Minibinder variants against a Hyphomicrobiales thioredoxin

The target is thioredoxin from Hyphomicrobiales.

Target sequence: MRNIVRSMRILSASAFVLLVSTAAGAVELKGYDQKSFEAAQKAGTPIIVDIWASWCPTCAAQQPIIEKLTSSSDFSDLTIFRVDFDKQKDVVRSFKAQSQSTLIAFKGDSETARSVGDTDAKSIEKLFRSTLKKN

Starting binder sequence: GAEEEFERKLDELKELYKKELGEEKGKKIFEEQVKKFKKHAKKNEEHYEDFYNDAIRIFKQLVKQERAKKAAKQQ

Predicted starting complex, target first:
């Protein structure tokens, strides 16, 4: 009886989990939920709230800019919480927002910047960098 | 009705995109926006005005970008 069974157990359990963990160094974009948002605020990590709709042209123009920023090591600890403008109206109201394409920056409990309809790469970067400042 | 008026507005805006951004480029950009809207918004009347206004917003920004590119090439 060869050791084929032992090899299969090792291959099935360990290798894929480790590879997934090493690939998780990119900025996390996740759907908004209150517990995760509050946990990120408590941790003091940089936060972007992205009030978004899938049908929104301005939102679509923002995404390549956001993706470029999130690929930078400067933002490796950043979490982006996407709020669905149509399905999460109560959350949109809780942020005192009125429009899709709204970006809101937080450093812990403190809102540091917000914009509506901005598609300028430099001003979006400035908004993102406000999550990193110590004031 | 509201859908017919919306489609008329879309046709007019498509012609502006084509005129200001180039026949093929402007058409492609606009048609991709409409395709996403129809796929995700389920033709709900309450989204018609928001989509239209958003498409005008990005149009103005795209035109500004194209004009800046042309000005830079001429200098």
């Amino acid at each position: 009886m060869r050791n084929i069974v032992r090899s299969m157990r090792i291959l099935s359990a360990s290798a894929f989990v480790l590879l997934v963990s090493t690939a998780a160094g990119a900025v996390e974009l996740k759907g908004y939920d209150q517990k995760s948002f509050e946990a990120a605020q408590k941790a003091g990590t940089p936060i972007i709230v992205d009030i978004w709709a899938s049908w929104c042209p301005t939102c679509a123009a923002q995404q390549p800019i956001i993706e470029k920023l999130t690929s930078s090591s400067d933002f490796s600890d950043l979490t982006i919480f996407r709020v669905d403008f149509d399905k999460q109206k109560d959350v949109v109201r809780s942020f005192k927002a009125q429009s899709q394409s709204t970006l809101i920056a937080f450093k812990g409990d403190s809102e540091t910047a917000r914009s509506v309809g901005d598609t300028d790469a430099k001003s979006i970067e400035k908004l993102f960098r406000s999550t990193l400042k110590k004031n | 009705g509201a859908e017919e008026e919306f489609e008329r507005k879309l046709d007019e805006l498509k012609e502006l995109y084509k005129k200001e951004l180039g026949e093929e480029k402007g058409k492609k950009i606009f048609e991709e926006q409409v395709k996403k809207f129809k796929k995700h918004a389920k033709k709900n009347e309450e989204h018609y005005e928001d989509f239209y206004n958003d498409a005008i917003r990005i149009f103005k920004q795209l035109v500004k970008q194209e004009r800046a590119k042309k000005a830079a090439k001429q200098q």

All structures and binding effects described here are inferred by computation, and none has been measured.

Trial 1. I58G, in helix 3 of the binder, outperforms the starting design in silico by a wide margin. Ile58 rests against target Ala61, whereas Gly58 only grazes target Pro57, Thr58 and Ala61. The binder shifts: its Asp54 gains a backbone hydrogen bond to target Thr58, its Phe37 replaces its Gln33 against target Pro57, and its His40 replaces its His47 against target Trp55. The branched isoleucine may have hindered a better seating of the helix. This variant becomes the template, the best design so far, on which further substitutions are made.

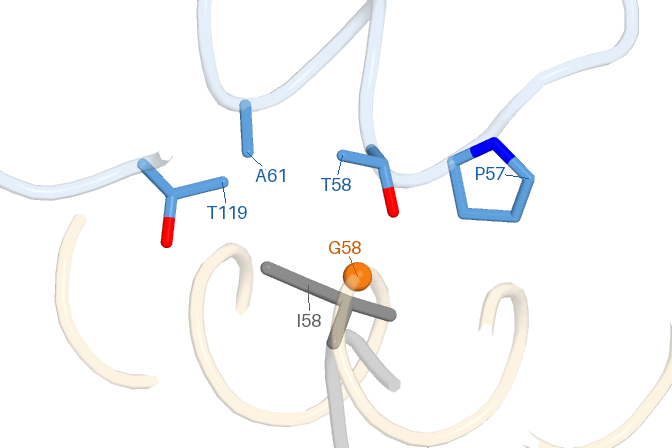
I58G near target Pro57, Thr58 and Ala61, with the old side chain in gray, the new residue in orange and target residues in blue. Each close-up shows one of several predicted models, with close polar atoms joined by dashes; the discussion ignores those that don't recur across predictions.

Trial 2. D50P, G58L and Q61N, all in helix 3, together make the design more likely to bind, by the model. Pro50 lies against target Trp55, where Asp50 had no lasting contact, and Leu58 reaches target Pro57 and Ala61. Gln61 leaned on target Ala61 and Thr119, while the shorter Asn61 hydrogen-bonds to target Thr119 and the Gly117 backbone. The binder moves again, so the credit cannot be divided, but position 58 evidently has room for a sizeable side chain. All three substitutions enter the template.

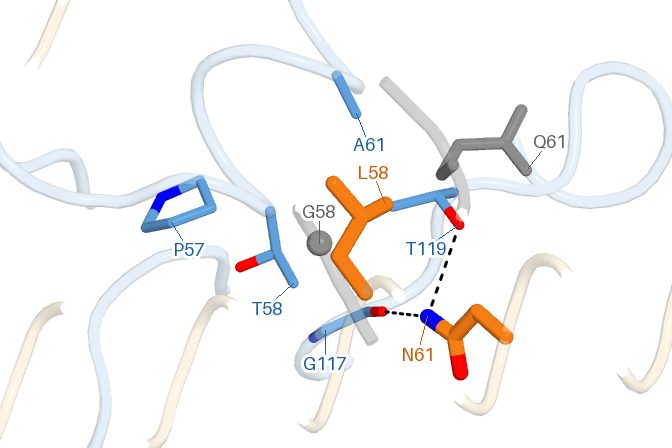
G58L and Q61N with target Pro57, Ala61, Gly117 and Thr119.

Trial 3. With D54L in helix 3, the design greatly underperforms the template in silico. Binder Asp54 sits against target Pro57 and Thr58, hydrogen-bonding to the backbone and side chain of Thr58 and to target Gln100. With leucine, the model cannot place the binder reliably. Leucine is similar in size but has no polar tip, so it probably covers these target groups without satisfying them. Asp54 stays.

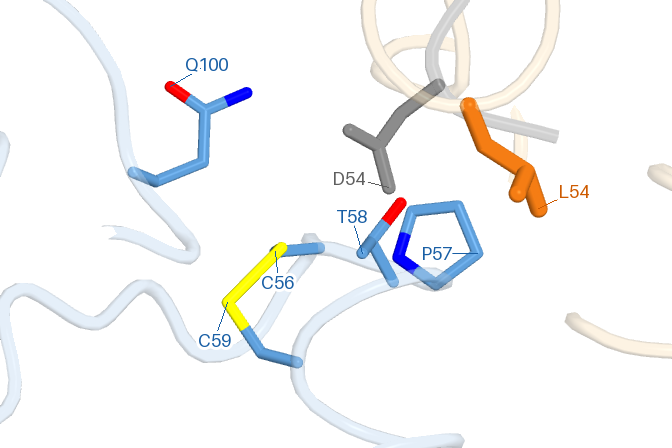
D54L with target Cys56, Pro57, Thr58 and Gln100.

Trial 4. Q65D, further along helix 3, leaves the design about as likely to bind as the template, by the model. Binder Gln65 only brushes target Thr119 and Asp120, and the new aspartate puts a negative charge near that of Asp120. Any repulsion seems to cost little, perhaps because water screens it at the edge of the interface. The template is unchanged.

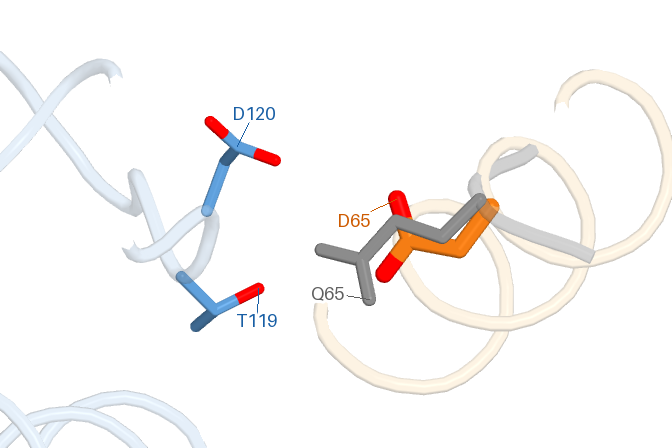
Q65D beside target Thr119 and Asp120.

Trial 5. N61G underperforms the template in silico. Glycine gives up the hydrogen bonds from binder Asn61 to target Thr119 and the Gly117 backbone, and makes no persistent contact of its own. Binder Arg57 also leaves target Gly117. Binder Gln65 picks up a hydrogen bond to target Thr119, which apparently does not make up the loss, and the substitution is dropped.

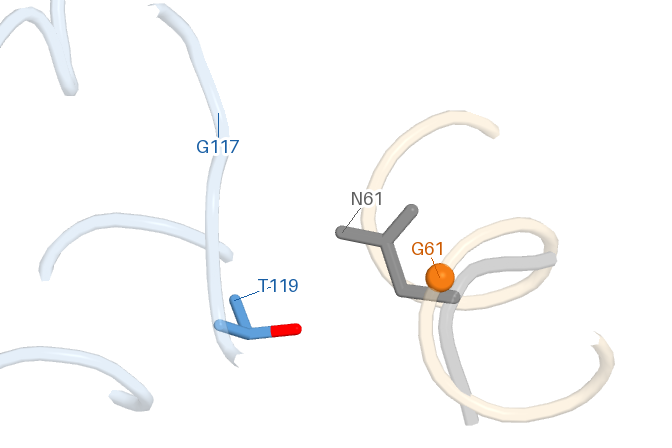
N61G beside target Gly117 and Thr119.

Trial 6. N61L makes binding far less likely, by the model. Leucine cannot reproduce the hydrogen bonds of binder Asn61 to target Gly117 and Thr119, and no dependable complex is predicted. Since it fares worse than glycine, placing nonpolar bulk against this loop's polar groups may cost more than leaving a gap. The template keeps Asn61.

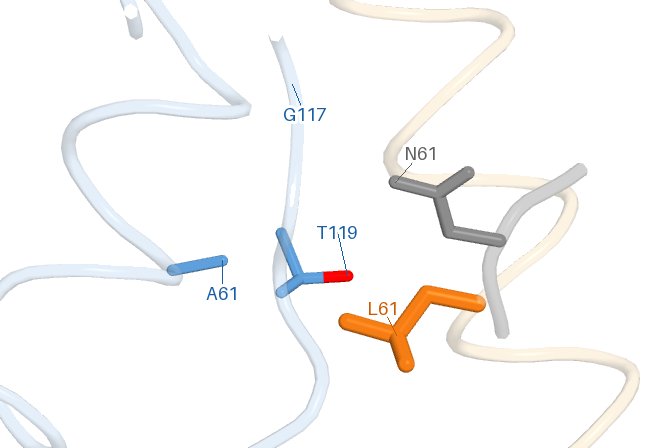
N61L with target Ala61, Gly117 and Thr119.

Trial 7. The helix 3 pair H47D and D54E underperforms heavily in silico. Binder His47 lies against target Trp55, while Asp47 finds no stable partner. Glu54 still hydrogen-bonds to target Thr58 and Gln100 and also touches target Trp55 and Cys56, but lacks the bond to the Thr58 backbone. The longer acid may fit poorly, or a carboxylate at binder position 47 may be unwelcome near target Trp55 and Asp86. The trial does not separate these possibilities, and neither substitution is kept.

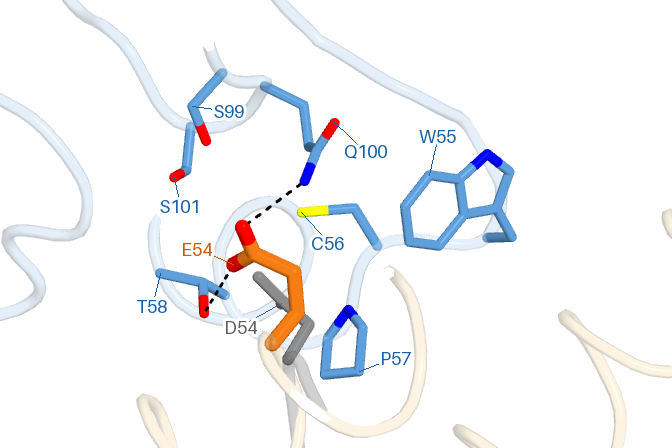
D54E with target Trp55, Cys56, Pro57, Thr58 and Gln100.

Trial 8. Together, R57N and L58Y in helix 3 outperform the template in silico. Binder Arg57 lies along target Thr58 and Gly117 and hydrogen-bonds to target Ser101; the compact Asn57 instead hydrogen-bonds to Thr58 and the Gly117 backbone. Tyr58 covers target Pro57 and Ala61 as leucine did, and aromatic rings generally sit well on proline. Binder Asp54 gains a backbone hydrogen bond to target Thr58, and binder Gln65 bonds to target Thr119. The fuller polar network may explain the gain, though neither substitution is tested alone. Both join the template.

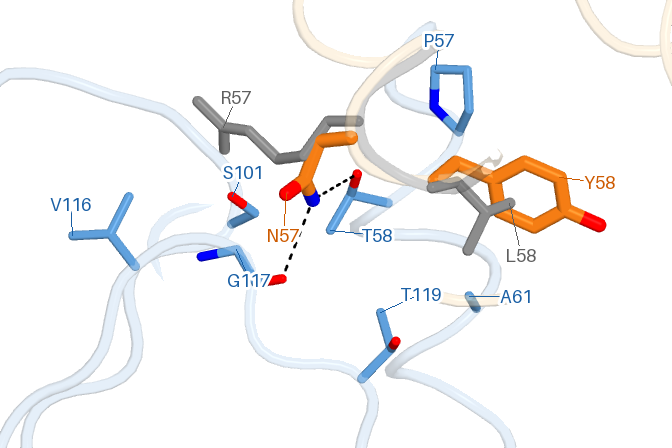
R57N and L58Y with target Pro57, Thr58, Ala61, Ser101 and Gly117.

Trial 9. A41V in helix 2, combined with F51D and N61H in helix 3, leaves the design much less likely to bind, by the model. In the template, Ala41 hardly reaches target Trp55, Phe51 covers target Trp55 and Pro57, and Asn61 bonds to target Gly117 and Thr119. The variant has no trustworthy placement. A charge facing the nonpolar patch is a plausible cause, as is a bulkier ring in place of the binder's Asn61. None is carried forward.

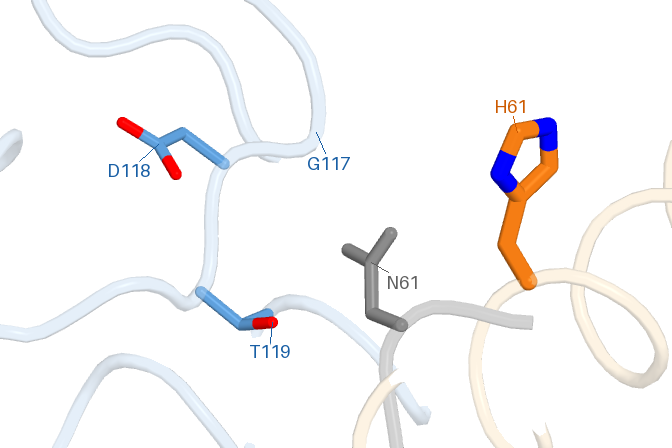
N61H near target Gly117, Asp118 and Thr119, with the variant laid onto the template's pose.

Trial 10. A variant carrying P50T, N57R and N61L underperforms by a large margin in silico. Thr50 trades proline's contact with target Trp55 for contact with target Ser99 and hydrogen bonding to Gln100. Arg57 and Leu61 touch target Gly117 and Thr119, respectively, without the hydrogen bonds of the asparagines they replace, and binder Phe51 leaves target Pro57. N61L is damaging alone in trial 6 and could account for much of this result. The template stands.

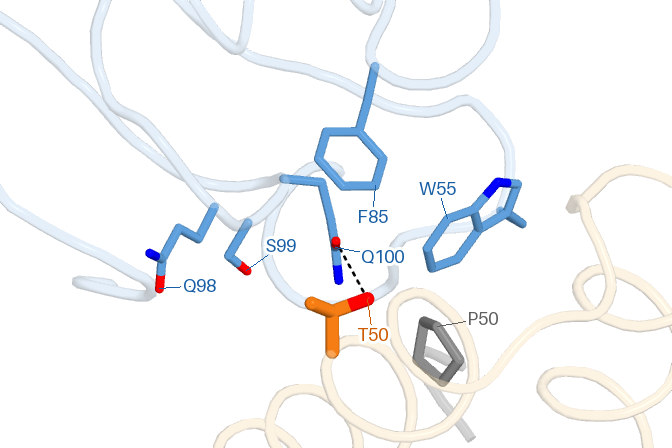
P50T with target Trp55, Phe85, Ser99 and Gln100.

Trial 11. F37N in helix 2, with H47I and D54H, makes binding much less likely, by the model. Binder Phe37 and His47 both contact target Trp55, His47 also hydrogen-bonds to target Asp86, and binder Asp54 holds the network around target Thr58. Once they are replaced, the prediction settles on no convincing arrangement. Losing Asp54 may be enough, given trial 3, though weaker nonpolar contact with the target tryptophan could contribute. All three are set aside.

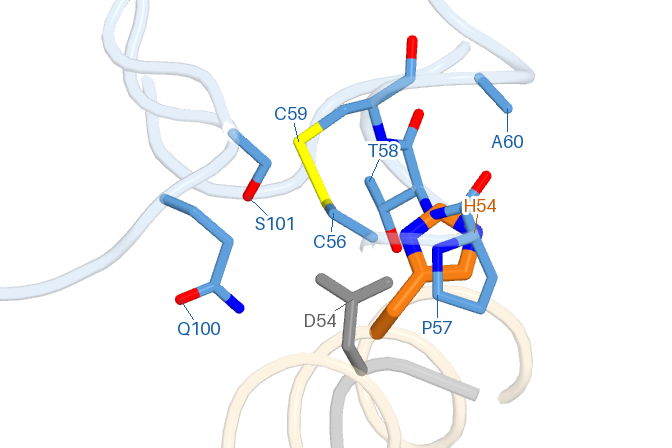
D54H near target Cys56, Pro57, Thr58 and Gln100, with the variant superimposed on the template's pose.

Trial 12. F37I with D54N strongly underperforms the template in silico. Isoleucine removes the aromatic ring that meets target Trp55, while asparagine keeps the shape of binder Asp54 but not its charge. The binder's position becomes uncertain. Target Thr58 lies near the start of a helix, where exposed backbone NH groups commonly favor a carboxylate, so the charge itself may matter. The accompanying F37I leaves that unproven, and neither substitution is adopted.

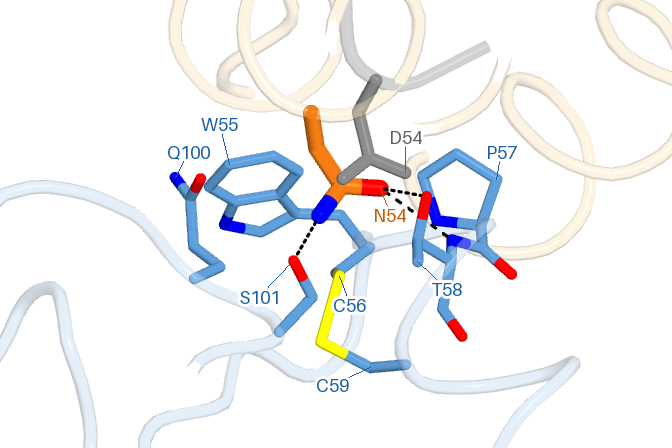
D54N with target Cys56, Pro57, Thr58 and Gln100.

Trial 13. Q33E, in helix 2, yields a design far less likely to bind, by the model. Binder Gln33 rests on target Pro57, and with glutamate no reliable binding geometry emerges. Partly burying a charge beside the proline could be costly, but this modest contact does not by itself explain so large an effect. Gln33 is retained.

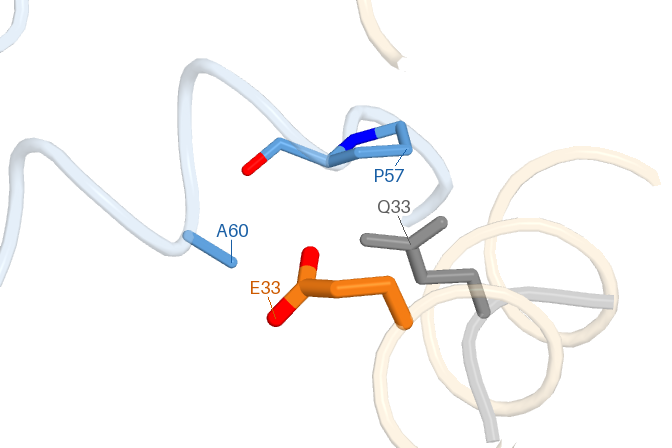
Q33E near target Pro57 and Ala60, with the variant laid onto the template's pose.

Trial 14. Combining H40I in helix 2 with F51A gives a variant that underperforms in silico. Binder His40 hydrogen-bonds to target Ser54, whereas Ile40 lies on target Trp55 and Pro57. Ala51 still touches target Trp55 but, unlike phenylalanine, falls short of Pro57. The binder shifts, bringing its Asn44 to target Ser54 and Trp55 while its Asn57 loses the hydrogen bonds to target Thr58 and Gly117. New contacts on helix 2 seem to come at the expense of helix 3, and the template is kept.

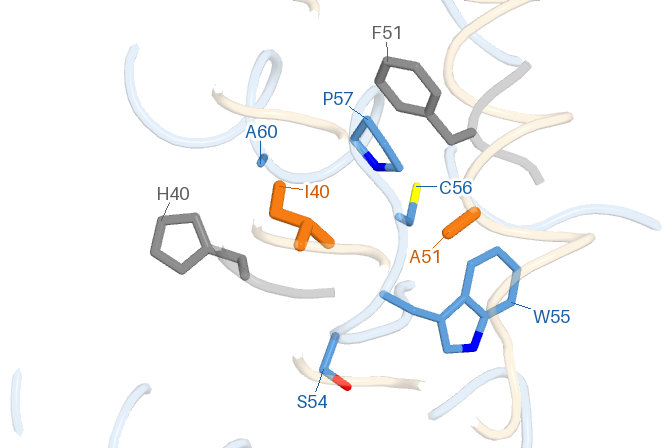
H40I and F51A near target Ser54, Trp55 and Pro57, with the old binder laid onto the new pose.

Trial 15. F37Y and A55Y, in helices 2 and 3, sharply lower the modelled likelihood of binding. Binder Phe37 sits against target Trp55, and binder Ala55 just skims target Pro57. With tyrosines at both positions, the model finds no credible fit. Crowding is a reasonable guess, particularly from the large increase in size at binder position 55, although the added hydroxyl at position 37 could also interfere. Both are discarded.

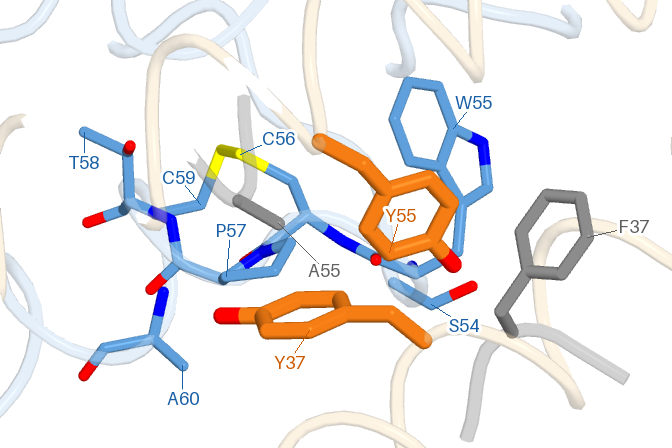
F37Y and A55Y near target Trp55, Cys56 and Pro57, with the variant overlaid on the template's pose.

Trial 16. H40G plus D54I underperforms severely in silico. Glycine removes the side chain that bonds to target Ser54 and may loosen helix 2, while isoleucine cannot supply aspartate's side-chain hydrogen bonds to target Thr58 and Gln100. The predicted complex is too uncertain to interpret. The result matches every other variant that replaces binder Asp54, though H40G may share the blame. The template does not change.

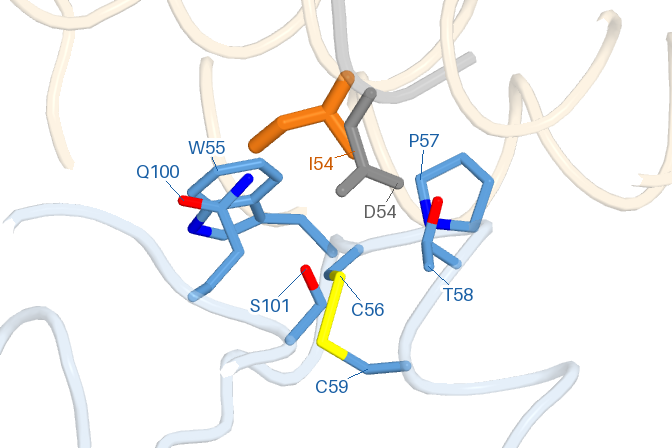
D54I near target Cys56, Pro57, Thr58 and Gln100, with the variant placed in the template's pose.

Trial 17. K36M in helix 2, paired with H47L, outperforms the template in silico. Binder Lys36 makes only glancing contact with target Trp55, whereas Met36 extends across target Trp55, Cys56 and Pro57. Leu47 keeps histidine's contact with target Trp55 but gives up its hydrogen bond to target Asp86, and binder His40 now also meets the tryptophan. A more complete nonpolar enclosure of that ring probably outweighs the lost bond, although the share of each substitution is unknown. Both are carried forward.

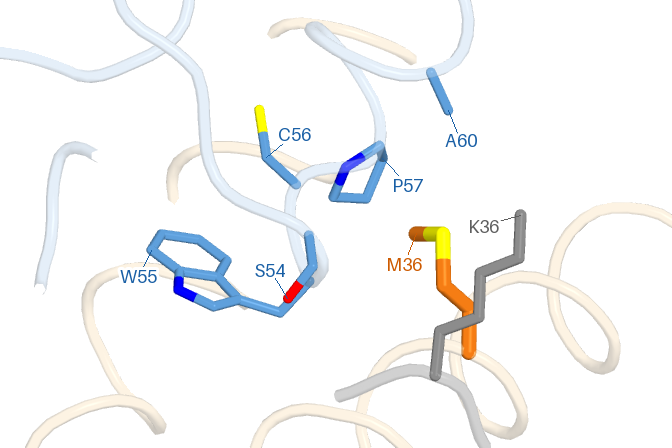
K36M with target Trp55, Cys56 and Pro57.

The trial 17 variant is the best overall. It far outperforms the starting design in silico, and its interface is predicted with confidence. Relative to the start, it carries K36M, H47L, D50P, R57N, I58Y and Q61N.

Final binder sequence: GAEEEFERKLDELKELYKKELGEEKGKKIFEEQVKMFKKHAKKNEELYEPFYNDAINYFKNLVKQERAKKAAKQQ

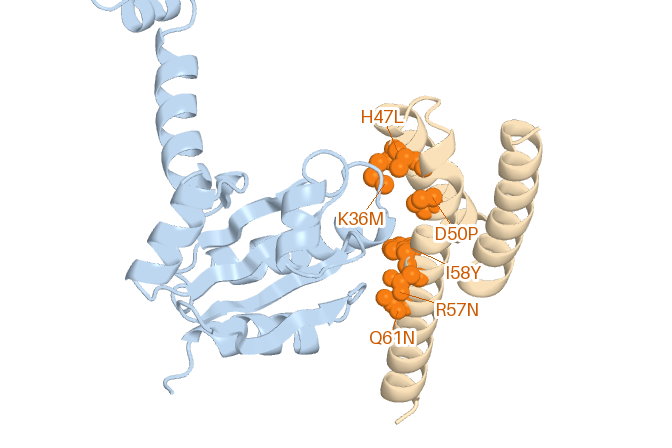
The whole final complex, with the target in pale blue, the binder in pale orange and side chains that differ from the start as orange spheres.

The predictions favor a binder that surrounds target Trp55 and Pro57 with mostly nonpolar side chains. Binder Met36 and Phe51 span both residues. Binder His40, Leu47 and Pro50 add to the cover on the tryptophan, while neutral Gln33 and Tyr58 meet the proline. Binder position 58 accepts leucine or tyrosine in improved designs, so the drawback of isoleucine there is more likely its shape, or the starting context, than its size.

Beside this patch, the predictions favor short polar side chains along helix 3. Binder Asp54 appears central, hydrogen-bonding to target Thr58 and Gln100. Every variant that replaces it does far worse, even with glutamate or asparagine, although only leucine is tested alone. Binder Asn61 suits the target's Gly117 and Thr119, and binder Asn57 links the target's Thr58 and Gly117. Binder position 65 appears more forgiving.

The model disfavors leucine or glycine at binder position 61 and an acid at position 33. Combined substitutions also argue, less firmly, against acids at binder positions 47 and 51, against replacing Phe37 or shrinking Phe51, and against a large ring in place of Ala55. Added nonpolar contact around target Trp55 looks most useful when the hydrogen bonds of binder Asp54, Asn57 and Asn61 remain intact.